The target is subunit 5 of the actin-related protein 2/3 complex from Triparma, part of the assembly that nucleates branched actin filaments. The site is a mostly helical surface where leucine, methionine and tyrosine side chains lie among lysines and arginines, with loops at its edges.

Target sequence: MSSEEEISAAVNARKGKVAGMLSGDKTSALRVALTDPPVTSKNPDTKAINCNTVGDVITAVGESDIDSVIEKLEMAECDILMKYIYKLLGDTSHSDKSGVMLKWHAKLLKKTGMGSIVRSMTDRKTV

The starting binder, a three-helix miniprotein of 65 residues: SDNEPLEDLSEEELIEKFSRFLEKLDERIERLESAIYSPDAQIQNAKDVAELIEEFGFEEWVYSV

Folding the sequences together gives this model.
């Protein structure tokens, strides 16, 4: 069980790692940003840092590259990314980037279909 | 009818619920895209999305991250 301090440290380390990757392979940057989301954190500021990290990557990807990035994601990564997209769409501090988020939303939904998303809502993975 | 916990819904019921959410999302976004890039309209759009997430009971799923 990770303490709040351990989660915050991991989230901040991930932010720094992702920032260093943005000039290079953005697919790898996105996959790192989606790793170990801070689901058990009780600190909204900690969760927001990771959400902003994801937002930084998806806004850095050029529109013509979105399809190729999504193609390389595992379905579980797509489900996590979809949560972040809705979180970002509903966040007034990111409202100026809603157009980019909507492009990702449409392309991501085409890949996942509705079944994968609704199954992630109940988290009924197995056992 | 829309107050049921997500855990109590079948996959088919969740797909239908999510489809209705997407329809409302499309209605709001289509209007705002045609209204051109206004900062106030963009802020209102974000508030409308947050309200839709809550209206459909998706907040625990969305904000888990």
């Amino acid at each position: 069980m990770s303490s709040e301090e351990e989660i915050s440290a991991a989230v901040n380390a991930r932010k720094g790692k992702v920032a260093g990757m943005l000039s290079g392979d953005k697919t790898s940057a996105l996959r790192v940003a989606l790793t170990d989301p801070p689901v058990t954190s009780k600190n909204p500021d900690t969760k927001a840092i990771n959400c902003n990290t994801v937002g930084d990557v998806i806004t850095a990807v050029g529109e013509s590259d979105i399809d190729s990035v999504i193609e390389k994601l595992e379905m579980a990564e797509c489900d996590i990314l979809m949560k972040y997209i809705y979180k970002l769409l509903g966040d007034t501090s990111h409202s100026d980037k809603s157009g980019v988020m909507l492009k990702w939303h449409a392309k991501l939904l085409k890949k996942t279909g509705m079944g994968s998303i609704v199954r992630s809502m109940t988290d009924r993975k197995t056992v | 009818s829309d107050n049921e916990p997500l855990e109590d819904l079948s996959e088919e019921e969740l797909i239908e619920k999510f489809s209705r959410f997407l329809e409302k999302l499309d209605e709001r976004i289509e209007r705002l895209e045609s209204a051109i890039y206004s900062p106030d309209a963009q802020i209102q759009n974000a508030k409308d999305v947050a309200e839709l997430i809550e209206e459909f009971g998706f907040e625990e799923w969305v904000y888990s991250v």

All structures and outcomes here are computed, from comparisons of predicted interfaces, and none is measured. Each variant is built on the reference, meaning the best design so far, which is initially the starting binder.

With binder replacements L14S, Y63A and S64R, predicted binding drops sharply. In the reference, L14 rests on target V118 and Y63 on target K87, while S64 hydrogen-bonds to target K47 and K83. The variant cannot be placed reliably, but it shrinks two packing side chains and brings an arginine up to two lysines, any of which could be costly.

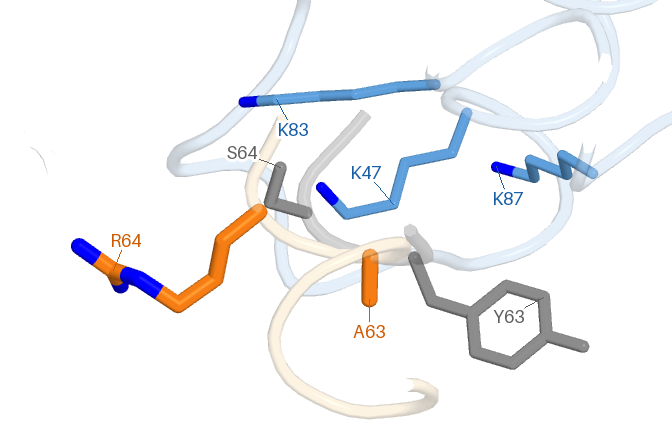
S64R and Y63A laid onto the reference pose near target K47, K83 and K87, with old side chains gray, new ones orange and target residues blue. These views use one predicted model apiece and draw its polar contacts as dashes; the text goes by what most predictions agree on, which may be fewer bonds.

For V49T, A50H and S64N, predicted affinity is badly compromised. Binder V49 and A50 sit against the target's L89–G90 stretch, where a polar threonine and a bulky histidine may fit poorly. Asparagine can hydrogen-bond, though perhaps not with the geometry of S64. No trustworthy complex emerges to separate these possibilities.

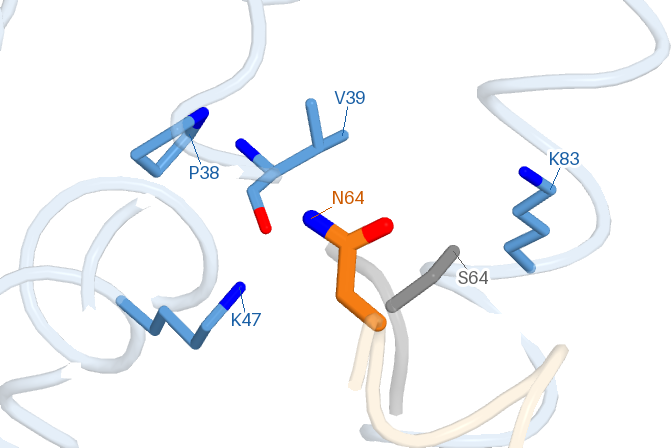
S64N overlaid on the reference pose, with target P38, V39, K47 and K83.

After L25F, N45L and A50K, modelled binding moves upward. Binder L25 only grazes target Y86 and H105, whereas F25 settles against L89, L102 and H105. Binder N45 has no stable partner, but L45 reaches target L102. K50 touches target G90 less than the alanine does, and binder E7 gains a backbone hydrogen bond to target R124. Fuller burial of the leucine patch is the likeliest explanation, though no replacement is tested alone. All three are carried into the new reference.

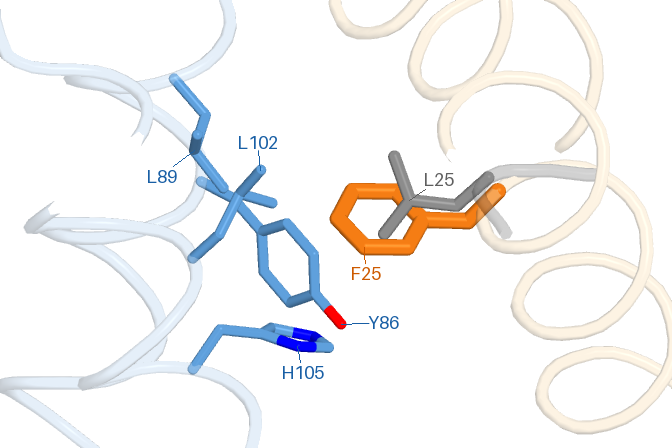
L25F beside target Y86, L89, L102 and H105.

Introduced into this reference, L6V, L9I and S19N produce a large predicted loss of binding. Binder L6 lies on target M121, L9 makes a backbone hydrogen bond to target R124, and S19 brushes target M114. Branching next to the backbone might reshape the loop carrying positions 6 and 9, but the variant's placement is too uncertain to tell.

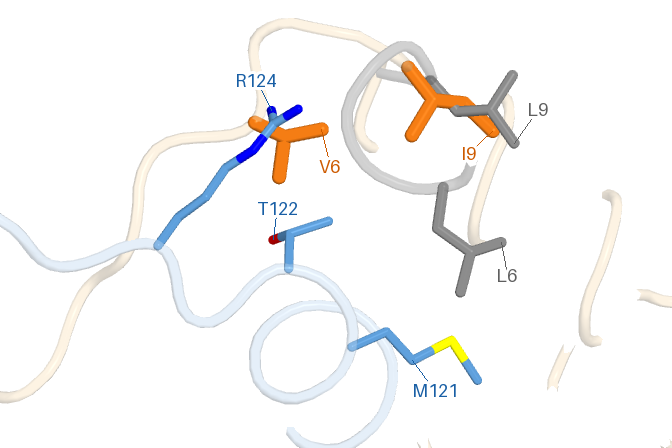
L6V and L9I on the reference pose, near target M121, T122 and R124.

In the E11Q, A46M and Y63F variant, the modelled interaction is greatly weakened, with no dependable binding mode. Glutamine lacks the charge for binder E11's salt bridge to target R119, and methionine may be too long where A46 fits against target G90 and T92. Position 63 keeps a ring for target K87 but gives up its hydroxyl.

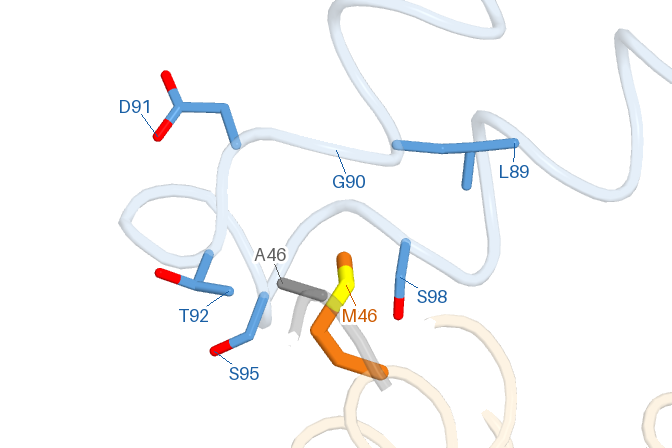
A46M with target L89, G90, D91 and T92.

If the binder takes S19V, F21L and L22I, the complex is expected to form far less readily. Binder F21 normally leans on target Y86, and L22 on target L109 and M114; S19 is peripheral. All three new side chains are hydrophobic, yet the binder finds no convincing position, which suggests that shape matters as well as greasiness.

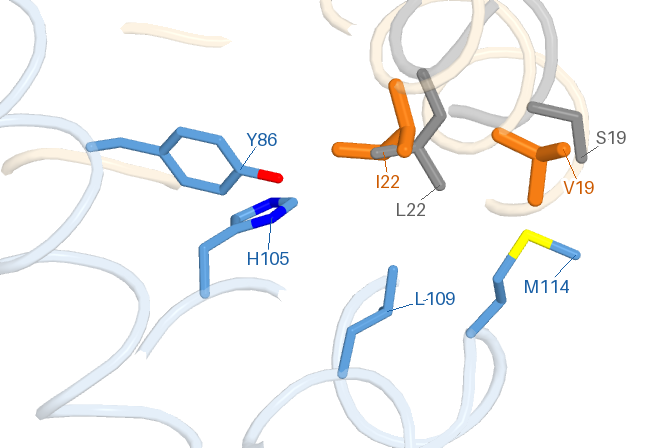
L22I and S19V superimposed on the reference pose, with target H105, L109 and M114.

With E7L, D8E and F58L, predicted binding stays about where it is. Binder position 7 trades its backbone hydrogen bond to target R124 for packing on T122, and position 8 loses a faint touch on R124. L58 covers target M121 as the phenylalanine does, and binder F25 picks up target Y86. These positions seem to have some latitude, although gains and losses could be cancelling. The reference is kept.

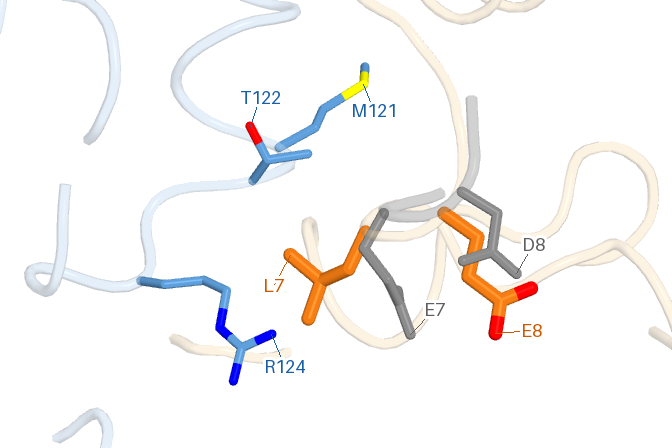
E7L and D8E near target M121, T122 and R124.

Computed affinity is severely reduced by F25N, F58I and W61M, and no credible pose remains. Three binder aromatics go at once: F25 from the target's leucine patch, F58 from target M121, and W61 from among target K83, Y86, I117 and M121. Methionine offers neither the tryptophan's broad face nor its hydrogen bond to target S120, so lost packing is a plausible cause.

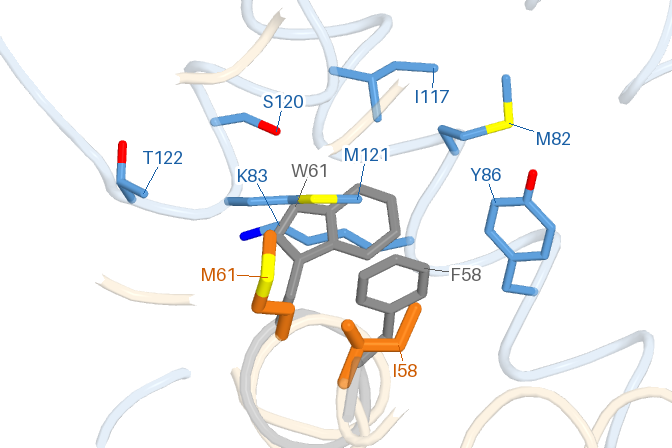
W61M and F58I set on the reference pose, with target K83, Y86, I117, S120 and M121.

Following L14Y, W61F and V62E, modelled binding moves steeply downward. Phenylalanine keeps position 61 aromatic but cannot hydrogen-bond to target S120. Glutamate puts a charge where binder V62 packs on target Y86 and K87, and tyrosine may crowd target V118, the partner of L14. With the docking unresolved, these remain inferences.

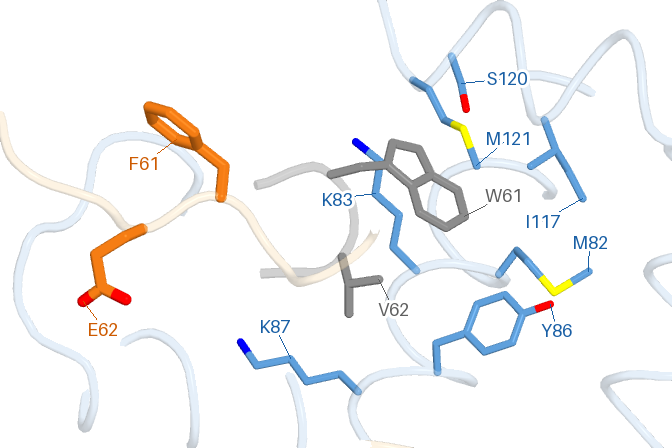
W61F and V62E laid onto the reference pose, near target Y86, K87, S120 and M121.

Together, E7Y, F21L and L22N bring a heavy predicted loss and leave the binder's position uncertain. Binder F21 again gives up its ring beside target Y86, and a polar asparagine is a poor match for target L109 and M114. Position 7, which bonds to target R124 through the backbone, has accepted leucine in an earlier variant and seems the weaker suspect.

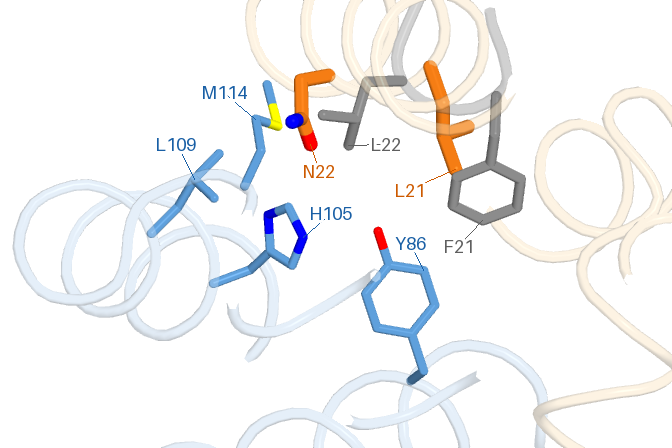
L22N and F21L with target Y86, H105, L109 and M114.

In the variant carrying E11I, I29V and W61Y, the computed interaction is much weaker. Binder I11 makes no steady contact, so the salt bridge to target R119 is gone. Y61 retains only target M121, losing the packing on K83, Y86 and I117 and the hydrogen bond to S120. Binder E7 also lets go of target R124. Since V29 still meets target L102, positions 11 and 61 probably account for the loss.

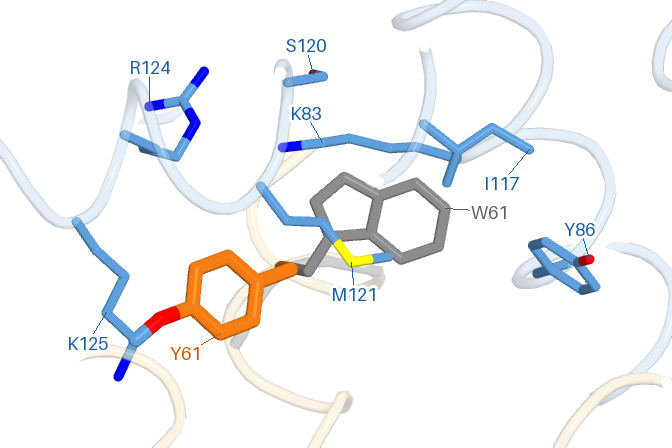
W61Y among target K83, Y86, I117, S120 and M121.

Given L9A, L45F and I53L, the binder is predicted to form its complex much less readily. In the reference, L45 lies on target L102 and I53 on target Y86, while L9 bonds to target R124 through the backbone. Phenylalanine might overfill position 45 and leucine alters the shape at 53, but without a reliable structure the contacts do not explain so large a fall.

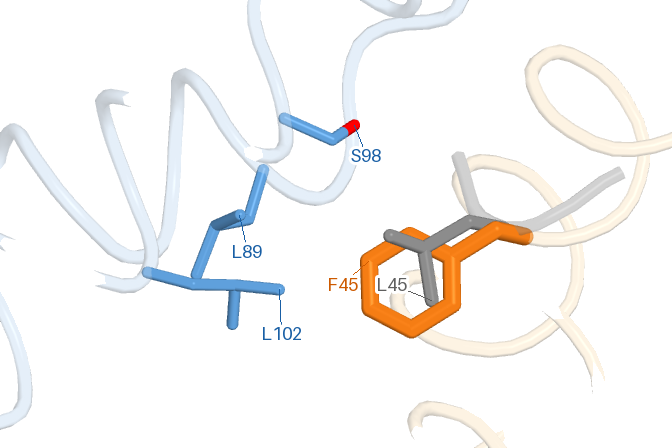
L45F beside target L89, S98 and L102.

With W61Y, Y63E and V65Y, predicted binding falls a long way, and the model settles on no clear arrangement. Tyrosine at 61 has already appeared with reduced contacts. Glutamate at 63 could pair with target K87 but removes the ring that packs there. The binder's terminal V65, tucked against target P37, K83 and Y84 with a backbone hydrogen bond to K87, may have little room to grow.

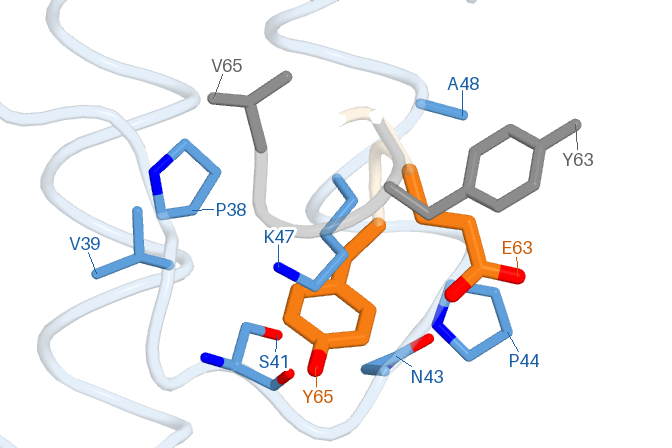
V65Y and Y63E overlaid on the reference pose, near target P38, V39, P44 and K47.

Predicted affinity is strongly impaired by L14V, I15T and I53Y. Binder L14 and I15 together cover target V118, with I15 also reaching M114, so shortening both probably thins that hydrophobic seal. Tyrosine at 53 would need extra space against target Y86. The variant yields no firm pose in which to check either idea.

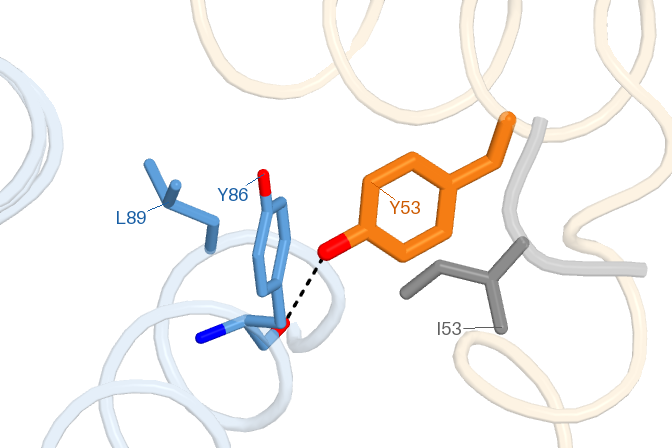
I53Y with target Y86 and L89.

After D8Q, A46V and I53F, modelled binding shifts far downward and the docking is again unclear. Binder D8 hardly meets target R124, so the other two replacements look more consequential. Both add bulk, at 46 against target G90 and T92 and at 53 against target Y86. Each position has now featured repeatedly in large losses, consistent with a close fit.

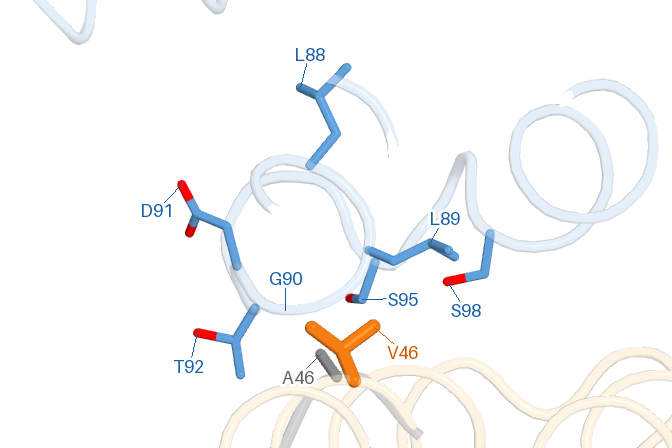
A46V placed on the reference pose, with target L89, G90, D91 and T92.

Introducing E11R, F21H and L22P causes a major predicted loss, with no well-defined complex. Arginine faces target R119 with a like charge, and histidine offers target Y86 a smaller, more polar ring. Proline is likely to distort the binder's first helix just where L22 meets target L109 and M114.

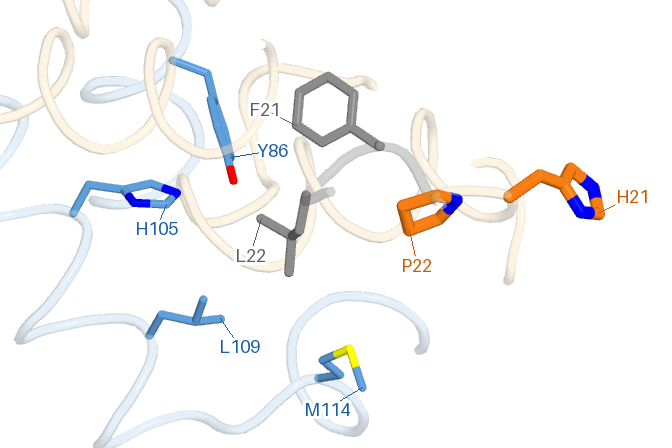
L22P and F21H laid onto the reference pose, near target Y86, H105, L109 and M114.

In the E11K, L22Y and Q42H variant, the predicted interaction is weakened. Binder K11 loses target R119 and only skims V118. Y22, however, keeps target L109 and M114 and adds H105, while H42 stays on target S95 and exchanges packing on D96 for a hydrogen bond to S98. Elsewhere, binder F25 gains target Y86, E7 loses R124 and I15 loses M114. The broken salt bridge may outweigh the new packing, and the reference stands.

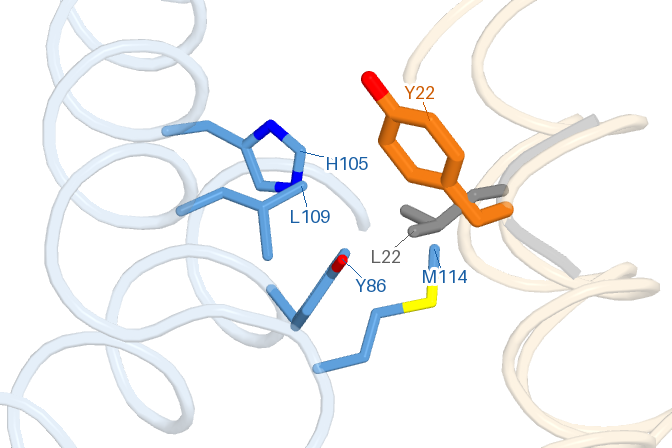
L22Y against target H105, L109 and M114, with Y86 also shown.

With F25T, Q42K and S64A, the complex is expected to form much less readily, and its geometry is uncertain. Threonine is probably too small to span target L89, L102 and H105 as binder F25 does. Alanine lacks the hydroxyl that S64 offers target K83. Lysine at 42 might suit nearby target D96, but any benefit is hidden.

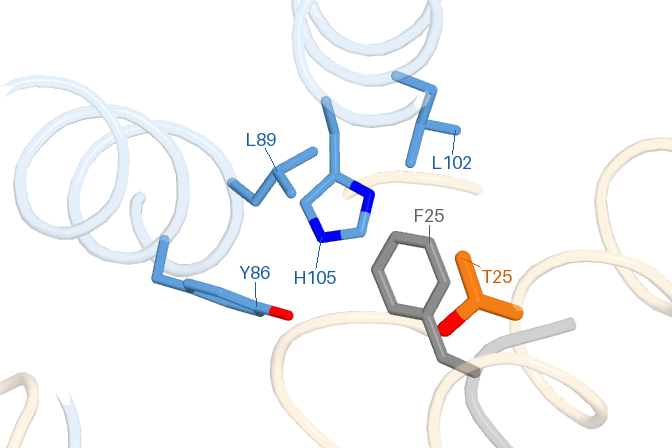
F25T with target Y86, L89, L102 and H105.

With F18Y, L22F and I29V, predicted binding goes up. Binder Y18 keeps the phenylalanine's packing on target Y86, M114, I117 and M121, reaches V118 and adds a hydrogen bond to Y86. F22 extends from target L109 and M114 to H105, and V29 stays on target L102. Further off, binder F25 gains target Y86, Y37 meets target G99, and Q42 hydrogen-bonds to the backbone of target S95, while the E7–R124 and I15–M114 binder–target contacts lapse. The two new rings plausibly drive the gain, this time with E11 intact, though neither is isolated. All three replacements are kept.

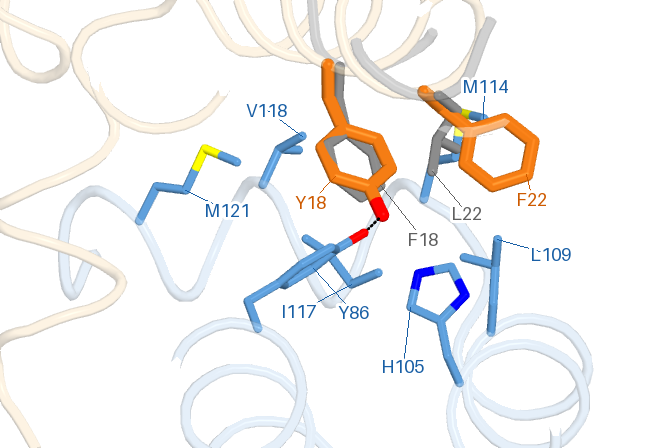
F18Y and L22F among target Y86, H105, L109, M114, I117, V118 and M121.

This variant is the best design overall, with a confidently modelled interface and better predicted binding than the start. It carries F18Y, L22F, L25F, I29V, N45L and A50K.

Final sequence: SDNEPLEDLSEEELIEKYSRFFEKFDERVERLESAIYSPDAQIQLAKDVKELIEEFGFEEWVYSV

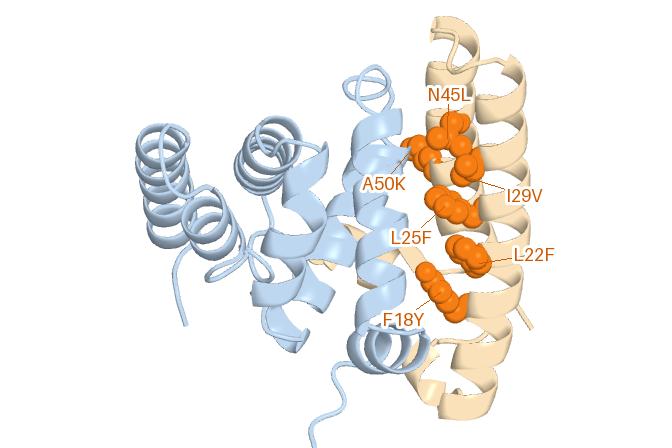
The whole final complex, with the target pale blue, the binder pale orange and side chains that differ from the start as orange spheres.

The predictions favor a binder that lays a row of aromatic side chains along the target's hydrophobic face. On the first helix, that means Y18 and F21 at target Y86, F22 across H105, L109 and M114, and F25 over L89 and L102. Aliphatic residues complete the cover: binder L14 and I15 on target V118, V29 and L45 on L102, and I53 on Y86. Binder A46 and V49 keep the approach to target G90 compact, and on the third helix tryptophan at 61 supplies both broad packing and a hydrogen bond to target S120.

At the margins, the predictions favor glutamate at binder position 11 opposite target R119, and serine at 64 beside target K47 and K83. Positions 7, 8 and 58 appear more forgiving. The changes to avoid are removing or reversing the charge at 11, replacing W61 or S64, losing the phenyl ring at 21, putting small polar residues at 22 or 25, and adding bulk at 46 or 53. Because the replacements all come in groups, these preferences are inferred from recurring patterns, and whether any of the designs really binds remains unknown.